A phenylalanine on a helix of the target, an autophagy-related protein from the Pentapetalae group of flowering plants, offered the most distinctive feature of this site: an aromatic ring beside an arginine and a lysine. Nearby lay a short strand and loops bearing acidic side chains. The binder was a helical miniprotein of 72 residues.

Target sequence: MAKSSFKLEHPLEKRQGEVARIRSKYPDRIPVIIEKSEKSMVPDIDKNKYLVAADSSVGQFVFVIRKRIKLSAEEAIFVFVNNTLPPTAALMSAIYEENKDEDGFLYMTYSGENTFGSLIQP

Starting binder sequence: GSEEELEEEERRLIMIYRNFQEQLEVLKAMLAKTSPDDEEERAELKEFIESIKKGMARVMARYARVKRRRAQ

Backbone model:
Amino acid sequence: MAKSSFKLEHPLEKRQGEVARIRSKYPDRIPVIIEKSEKSMVPDIDKNKYLVAADSSVGQFVFVIRKRIKLSAEEAIFVFVNNTLPPTAALMSAIYEENKDEDGFLYMTYSGENTFGSLIQP
Amino acid sequence: GSEEELEEEERRLIMIYRNFQEQLEVLKAMLAKTSPDDEEERAELKEFIESIKKGMARVMARYARVKRRRAQ
Repeated sequence: MAKSSFKLEHPLEKRQGEVARIRSKYPDRIPVIIEKSEKSMVPDIDKNKYLVAADSSVGQFVFVIRKRIKLSAEEAIFVFVNNTLPPTAALMSAIYEENKDEDGFLYMTYSGENTFGSLIQP
Repeated sequence: GSEEELEEEERRLIMIYRNFQEQLEVLKAMLAKTSPDDEEERAELKEFIESIKKGMARVMARYARVKRRRAQ
């Protein structure tokens, strides 16, 4: 399991408090932490905390991430939850309920086309 | 060996293509739901759709090359 930089830098109590505040103020939003996979060669994302509409799909969130990471428009991006590629049509609310962390955040990772590959490049 | 590398590359290209297909369907659905009067959002979505199609074409070209090499 890959370690989350966000979890390493922020004590559990602070993360729980932040989620409680977010959920109180924005009850229809899902607090998501998105981080780059350790092995990925894609650009780092400049913002890793997102408030996502509960009724949006995984695919809609991936579109948001694609816009943020300044990846070449022609490259594929993969977004994972618990090392699993969630269904693109799944509702983010369903993903959240099944996968939220003990701190209340949903943790996801993103990776490029080399997700499954060796160091050999095309 | 080399055959194993080509087989893995073929599997990876199939997965990338499927990922593009799924994302393309999401973008098309978003475009269909976007107001005809929202010209800026529609233009952005269309641009991303064209980008995905270019990515798919790139993957198809690479897949054809892998198939040719495996046929040797």

All structures and all changes in binding described here were computed, and none was checked by experiment. Each step mutated the best design so far and was compared with it. Mutated residues always belong to the binder, and the partners they touch belong to the target.

At the start, the binder's first helix ran from the target's Phe116 past Phe78 to Phe63, the helical phenylalanine. Its second helix returned from Phe63 toward the target's Glu74 and Glu113.

The first step combined I16A and E44D. Ile16, in the first helix, had rested against the target's Phe78 and Glu113, while Glu44, in the second, had only grazed Lys67. The pair was a predicted gain for binding and was kept. The binder shifted, with Ala16 meeting Phe78 and Phe116, and Asp44 meeting Phe63 and Lys67. The binder's Phe20 also reached Phe78. Shorter side chains may have let the helices settle closer to the target's rings, though neither mutation could be credited alone.

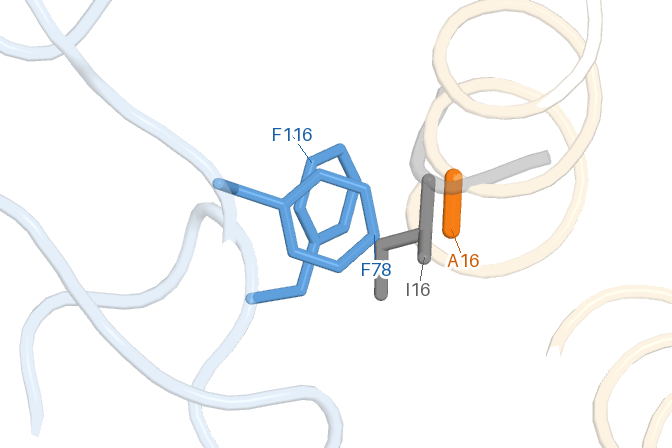
I16A near the target's Phe78 and Phe116, with the old binder laid onto the new pose; in all close-ups the old side chain is gray, the new one orange and the target's residues blue. The close-ups each come from a single predicted structure, whose polar contacts are dashed; the description keeps to bonds found in a majority of the models.

Next came R12A, V26T, S51A and G55A. Arg12 had lain against the target's Phe116 and Gly117, and Val26 against Gly59 and Thr88. Ser51 had hydrogen-bonded to Arg66, and Gly55 had skimmed Glu113. The model indicated improved binding, and all four were carried forward. Ala12 retained Phe116, Thr26 retained Gly59, Ala51 met Glu74, and Ala55 lay lightly against Ala76 and Glu113. The contacts offered no clear explanation, but alanine favors helices more than serine or glycine does and may have steadied the second helix.

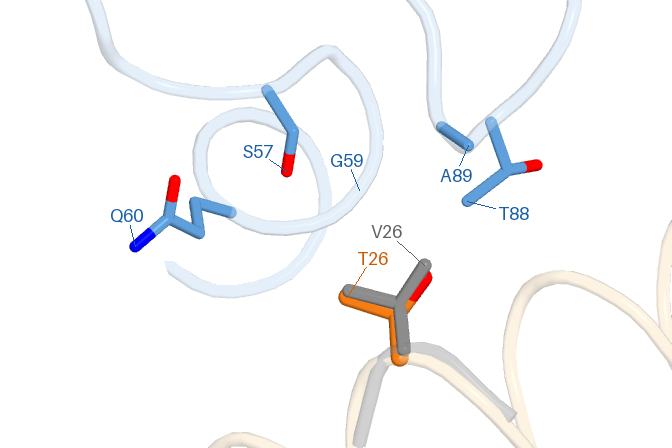
V26T beside the target's Gly59, Gln60 and Thr88.

The third step introduced E8I, F20Y, R58A and R62I. Glu8 had no lasting partner, whereas Phe20 had fitted against the target's Ala76, Phe78 and Glu113. In the second helix, Arg58 had formed a salt bridge with Glu113 and a hydrogen bond to the backbone of Glu74, and Arg62 had brushed Glu113 and Asn114. With these applied, binding was presumably much reduced, and the set was dropped. Tyr20 kept only Phe78, and the other new residues made no steady contact. Removing positive charge from an acidic patch was a plausible cause, as was the poorer fit at position 20.

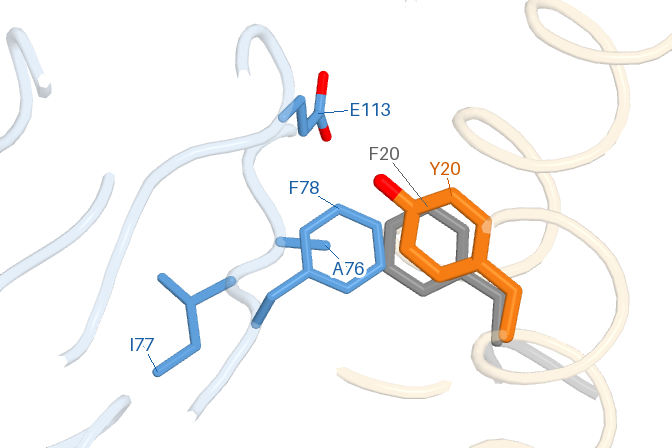
F20Y among the target's Ala76, Phe78 and Glu113.

F48W and R62M followed. Phe48, in the second helix, had sat against the target's Phe63, Arg66 and Lys67, while Arg62 lay at the fringe of the interface. The pair was a large predicted loss for binding. Trp48 kept Phe63 and Arg66 but traded Lys67 for Ala76, Met62 found no partner, and the binder's Phe20 lost Glu113. The bulky indole may have displaced the helix, although the missing charge at position 62 could also have mattered.

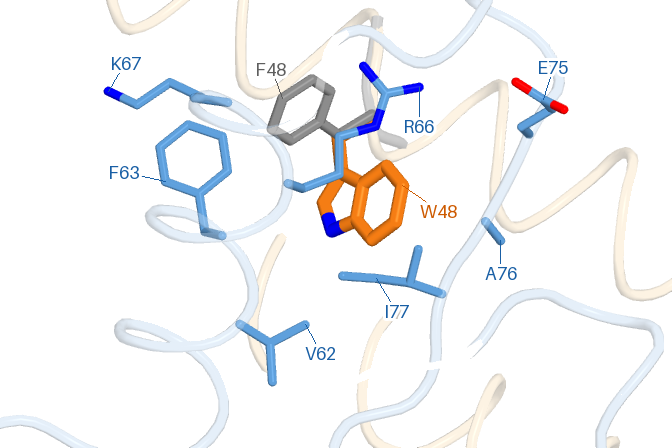
F48W beside the target's Phe63, Arg66, Lys67 and Ala76.

The fifth step joined F48W to E47G and R62K, again replacing the ring beside the target's Phe63 and the peripheral arginine. Glu47 had leaned on Ala73. The computed result was severely impaired binding. Trp48 held Phe63 and Arg66, while Gly47 scarcely reached Ala73 and Lys62 scarcely reached Asn114. Since position 62 stayed positive this time, suspicion of the tryptophan grew, though glycine could also have loosened the helix.

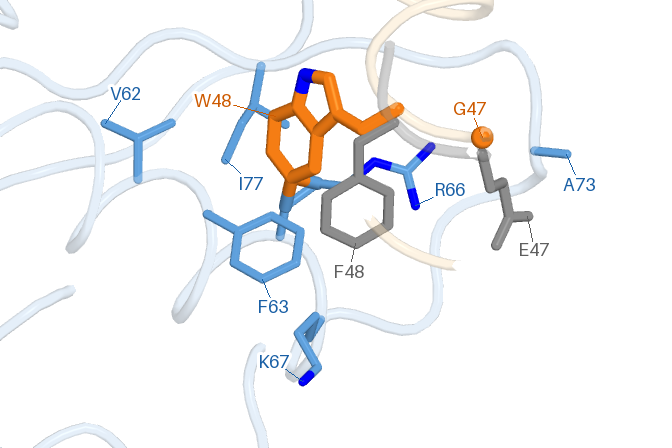
F48W and E47G near the target's Phe63, Arg66, Lys67 and Ala73.

N19M, Q23F and F48E then altered both helices. Asn19 had touched the target's Phe78 and Leu85, Gln23 had hydrogen-bonded to the backbone of Ile77, and Phe48 had covered Phe63. Binding was expected to fall sharply. No reliable pose emerged, so new contacts could not be read. Phenylalanine could not have supplied the glutamine's side-chain hydrogen bond, and glutamate was probably a poor substitute for a ring.

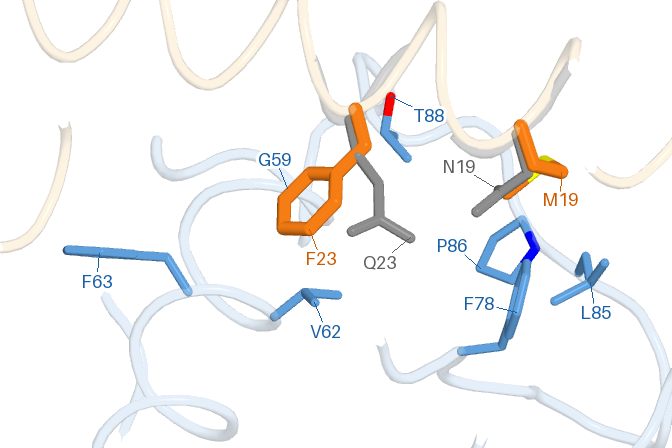
N19M and Q23F with the target's Val62, Phe78, Leu85 and Thr88.

The seventh step made L45I, E47D, F48L and R58L in the second helix. Leu45 and Phe48 had shared the target's Phe63, Glu47 had met Ala73, and Arg58 had held Glu74 and Glu113. Together they were a heavy predicted loss for binding. Again the binder could not be placed with confidence. Giving up both the aromatic ring and the arginine may have weakened the helix's hold at two separate points.

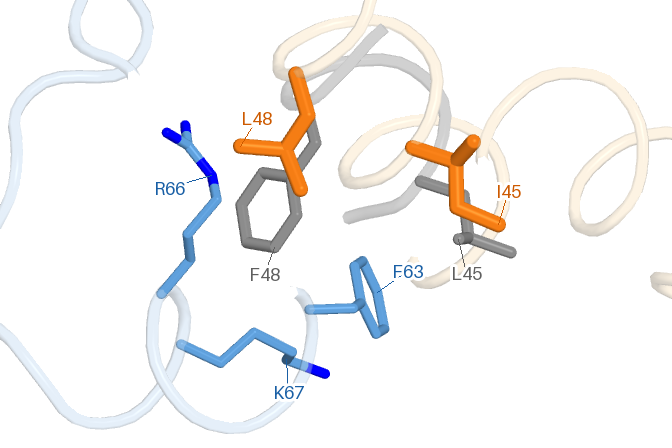
F48L and L45I facing the target's Phe63, Arg66 and Lys67.

The eighth step brought E9L, E22G and E50R. Glu9 and Glu50 had no steady partners, while Glu22, in the first helix, had hydrogen-bonded to both the side chain and the backbone of the target's Thr88. Modelling pointed to improved binding, and this became the best design so far. Leu9 reached Phe116, Gly22 nearly lost Thr88, and Arg50 remained free. The binder's Gln23 gained Val62, and its Thr26 gained Gln60. The added packing may have outweighed the lost hydrogen bonds, but no single mutation was isolated.

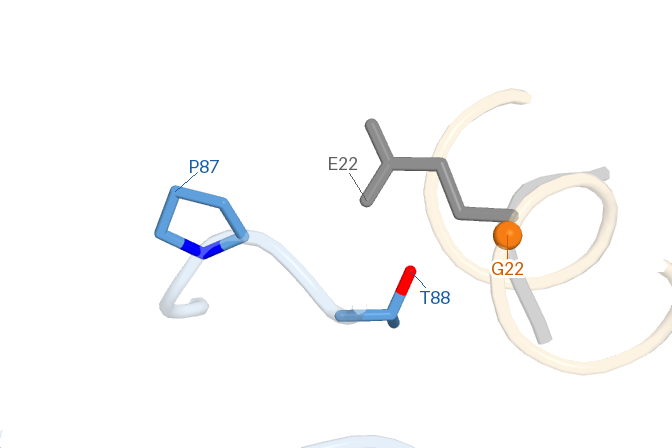
E22G next to the target's Pro87 and Thr88.

The ninth step comprised L9E, A12S, T26V and K54A. Leu9 and Ala12 had touched the target's Phe116, Thr26 had lain along Gly59 and Gln60, and Lys54 had formed a salt bridge with Glu74. With these applied, binding was presumably maintained, and the earlier design was retained. Glu9 and Ala54 made no steady contact, Ser12 kept Phe116, and Val26 added Thr88. Neither the leucine nor the lysine's salt bridge therefore seemed essential, unless the valine made up for them.

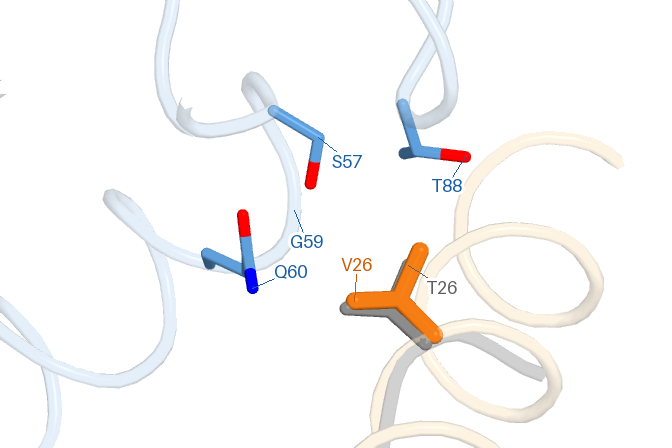
T26V alongside the target's Gly59, Gln60 and Thr88.

Q23F, E47A and R58K came next. Gln23 had touched the target's Val62 and bonded to the Ile77 backbone, and Glu47 had met Ala73. Arg58 by now bridged both Glu74 and Glu113, besides bonding to the Glu74 backbone. The combination was a major predicted loss for binding. Phe23 packed against Gly59, Val62 and Thr88, whose hydrogen bond to the binder's backbone replaced the one at Ile77. Ala47 kept Ala73, but Lys58 held only Glu113. Lysine preserved the charge, yet apparently could not span two partners as arginine's broad guanidinium group had.

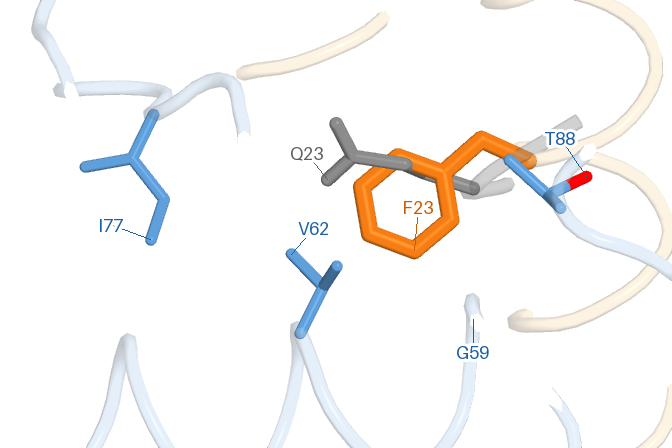
Q23F among the target's Gly59, Val62, Ile77 and Thr88.

The eleventh step combined A16E, I52M, R58Y and R62M. Ala16 had nestled against the target's Phe78 and Phe116, and Ile52 had grazed Ala76. Arg58 had linked the two glutamates, and Arg62 now rested on Ile120. The calculation gave greatly impaired binding, with no trustworthy pose. Placing an acid between aromatic rings while removing two arginines near acidic residues plausibly spoiled this end of the interface.

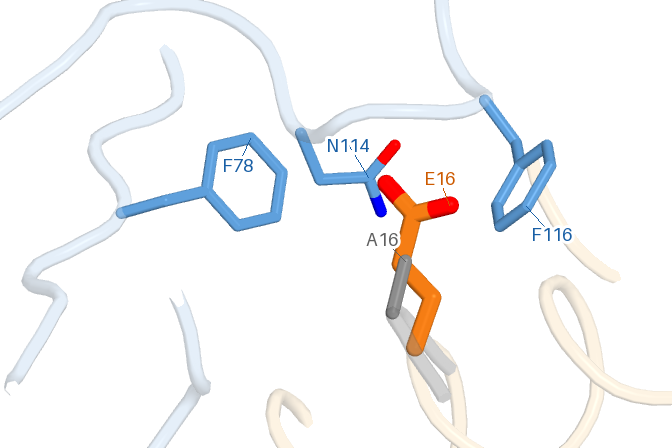
A16E near the target's Phe78, Asn114 and Phe116.

L9M, M30F and K54L were then applied. Leu9 had touched the target's Phe116, Met30 had lain across Gln60 and Phe63, and Lys54 had paired with Glu74. Binding was presumably reduced, though less drastically. Met9 lost its partner, Leu54 touched Glu74 without a salt bridge, and Phe30 kept both of methionine's partners, while the binder's Asp44 lost Phe63. Similar losses at positions 9 and 54 had been tolerated earlier, so crowding by the rigid ring at position 30 was a reasonable suspect.

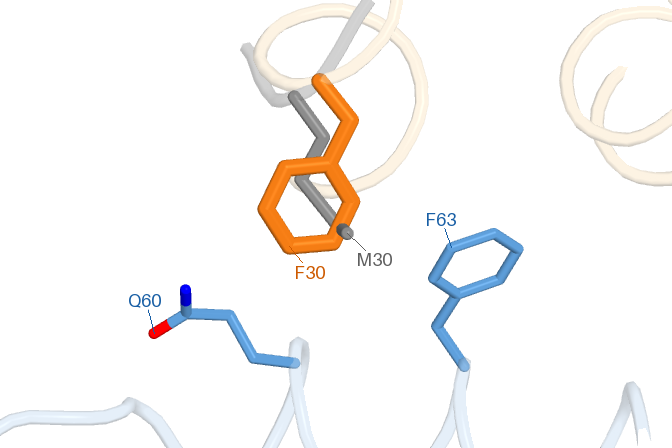
M30F against the target's Gln60 and Phe63.

The thirteenth step made Q23R, E41A, D44R and A55S. Gln23 had bonded to the target's strand, Glu41 and Asp44 had flanked Phe63, and Ala55 had skimmed Ala76 and Glu113. Asp44 had also formed a salt bridge with Lys67. The set was a large predicted loss for binding and yielded no dependable pose. Arginines at positions 23 and 44 may have been repelled by the target's Arg66 and Lys67.

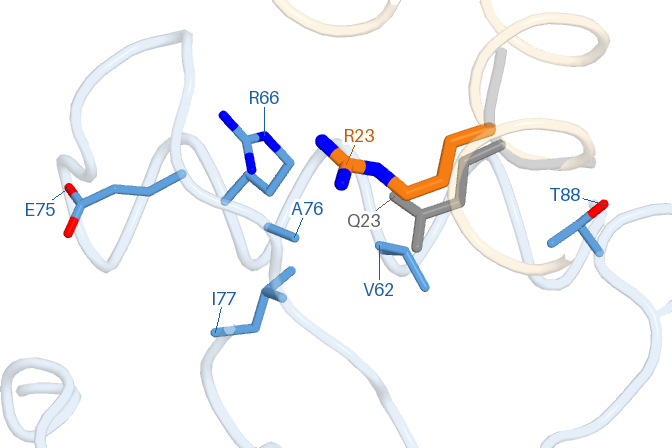
Q23R near the target's Val62, Arg66 and Ile77.

M15L and E39R followed. Met15 had only brushed the target's Leu85, and Glu39 had no steady partner. The model reported essentially unaltered binding, and the pair was not kept. Leu15 brushed Leu85 in turn and Arg39 stayed free, suggesting that neither position contributed much.

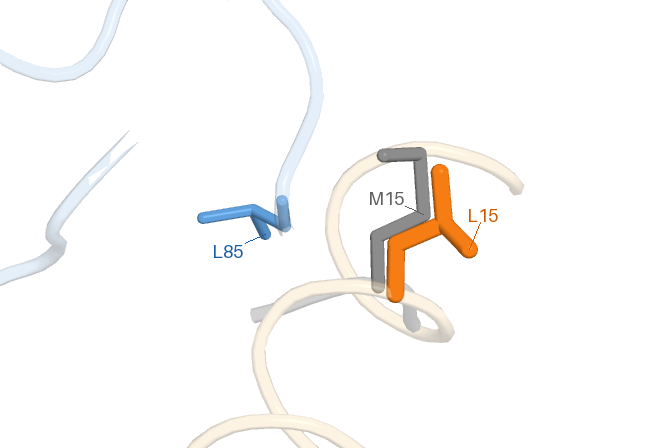
M15L beside the target's Leu85.

The fifteenth step introduced L6P, F20V, K54T and A55R. Leu6 lay away from the target, Phe20 had met its Ala76, Phe78 and Glu113, Lys54 had paired with Glu74, and Ala55 had made only light contact. With these applied, predicted binding was much reduced. Val20 kept only Phe78, and Pro6 and Thr54 had no partners. Arg55 took over the Glu74 backbone bond and the Glu113 salt bridge, both of which the binder's Arg58 lost. The new arginine thus seemed to compete with the old one, while valine left its site underfilled and proline may have disturbed the first helix.

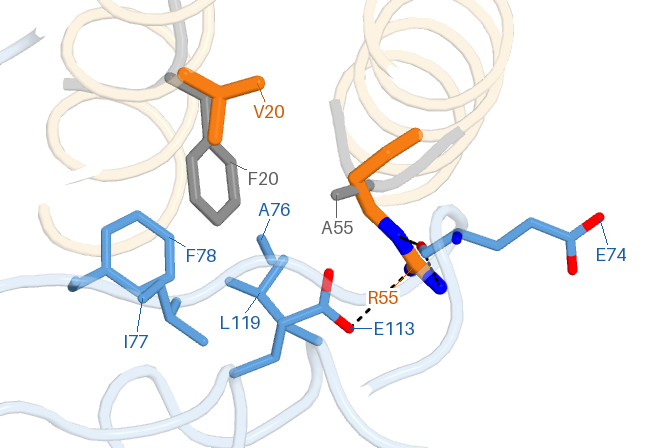
F20V and A55R with the target's Glu74, Ala76, Phe78 and Glu113.

D38E, in the binder's connecting loop, was next combined with A57V and R65E in its second helix. None of the old residues had steadily touched the target. The trio was predicted to be binding-neutral and was set aside. The replacements made no steady contact either, which probably explained why even a charge reversal was tolerated.

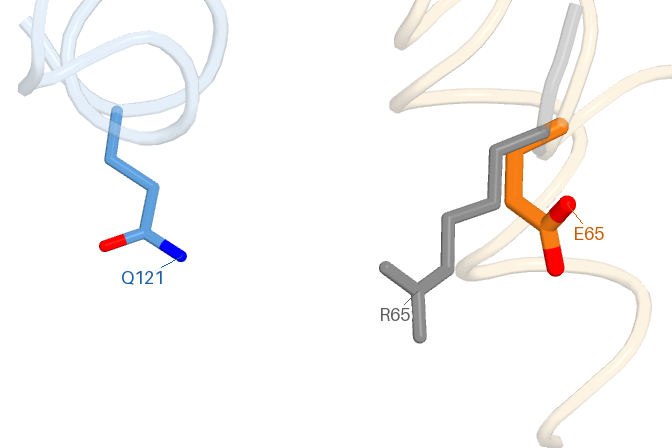
R65E and the target's Gln121.

The seventeenth step paired L45I with F48Y. Both old residues had touched the target's Phe63, and Phe48 had also met Arg66 and Lys67. Computed binding was about the same, so the best design so far stood. Ile45 kept Phe63, and Tyr48 kept Phe63 and Arg66. Tyrosine lost Lys67 just as tryptophan had, suggesting that a single aromatic ring mattered more than that contact.

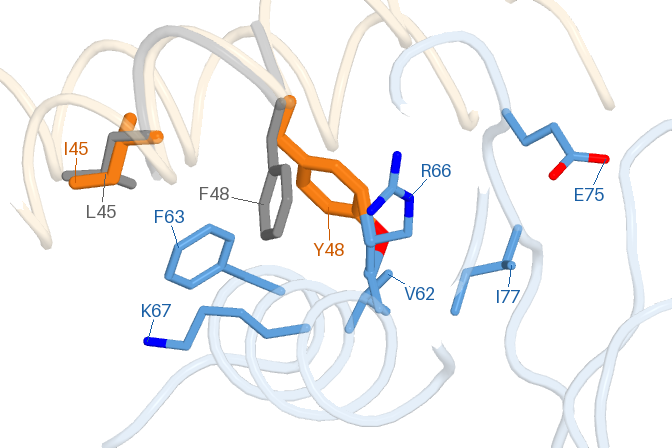
F48Y and L45I around the target's Phe63, Arg66 and Lys67.

T26H, M30V and R58K were then tried together. Thr26 had lain along the target's Gly59 and Gln60, Met30 had reached Gln60 and Phe63, and Arg58 had tied Glu74 to Glu113. With these applied, binding was presumably far weaker. His26 kept its partners, but Val30 touched nothing steadily and Lys58 again held only Glu113. The binder's Phe20, Gln23 and Asp44 each lost a partner too. Valine was probably too short, and lysine again an incomplete substitute.

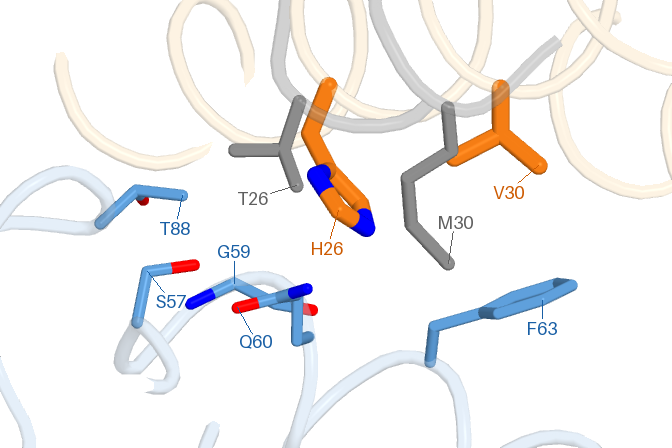
T26H and M30V near the target's Gly59, Gln60 and Phe63.

The best design overall was that of the eighth step, carrying E9L, R12A, I16A, E22G, V26T, E44D, E50R, S51A and G55A. Its modelled interface was confident, and it was predicted to bind far better than the starting design.

Final binder sequence: GSEEELEELERALIMAYRNFQGQLETLKAMLAKTSPDDEEERADLKEFIRAIKKAMARVMARYARVKRRRAQ

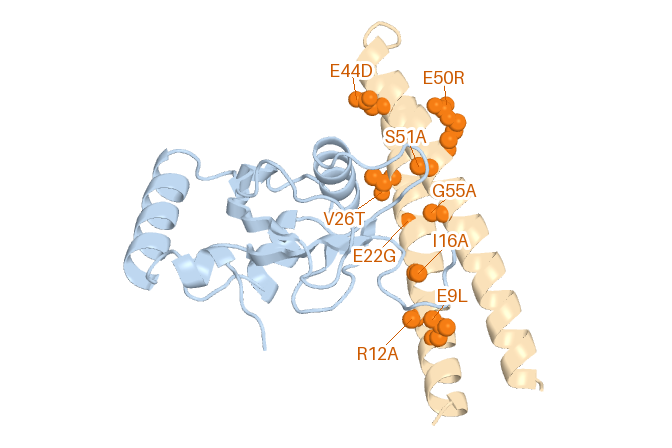
The whole final complex, with the target pale blue, the binder pale orange and the side chains that differ from the start as orange spheres.

Because mutations always came in groups, the target's preferences remained inferences. Around its Phe63, the predictions favored flexible or aliphatic side chains from the binder (Leu27, Met30, and leucine or isoleucine at 45), phenylalanine or tyrosine at 48, and Asp44 opposite the target's Lys67. Along the target's strand they favored the binder's Gln23 for its hydrogen bond to the Ile77 backbone and Phe20 against Phe78, with small residues at 12 and 16 beside Phe116 and threonine or valine at 26. For the target's Glu74 and Glu113 they favored arginine at 58 with a small neighbor at 55, and every design that replaced the binder's Arg58 or Arg62 fared far worse. The changes to avoid, on these predictions, were tryptophan or a nonaromatic residue at 48, replacements at 20, 23 or 30, an acid at 16, and positive charge facing the target's Arg66 and Lys67.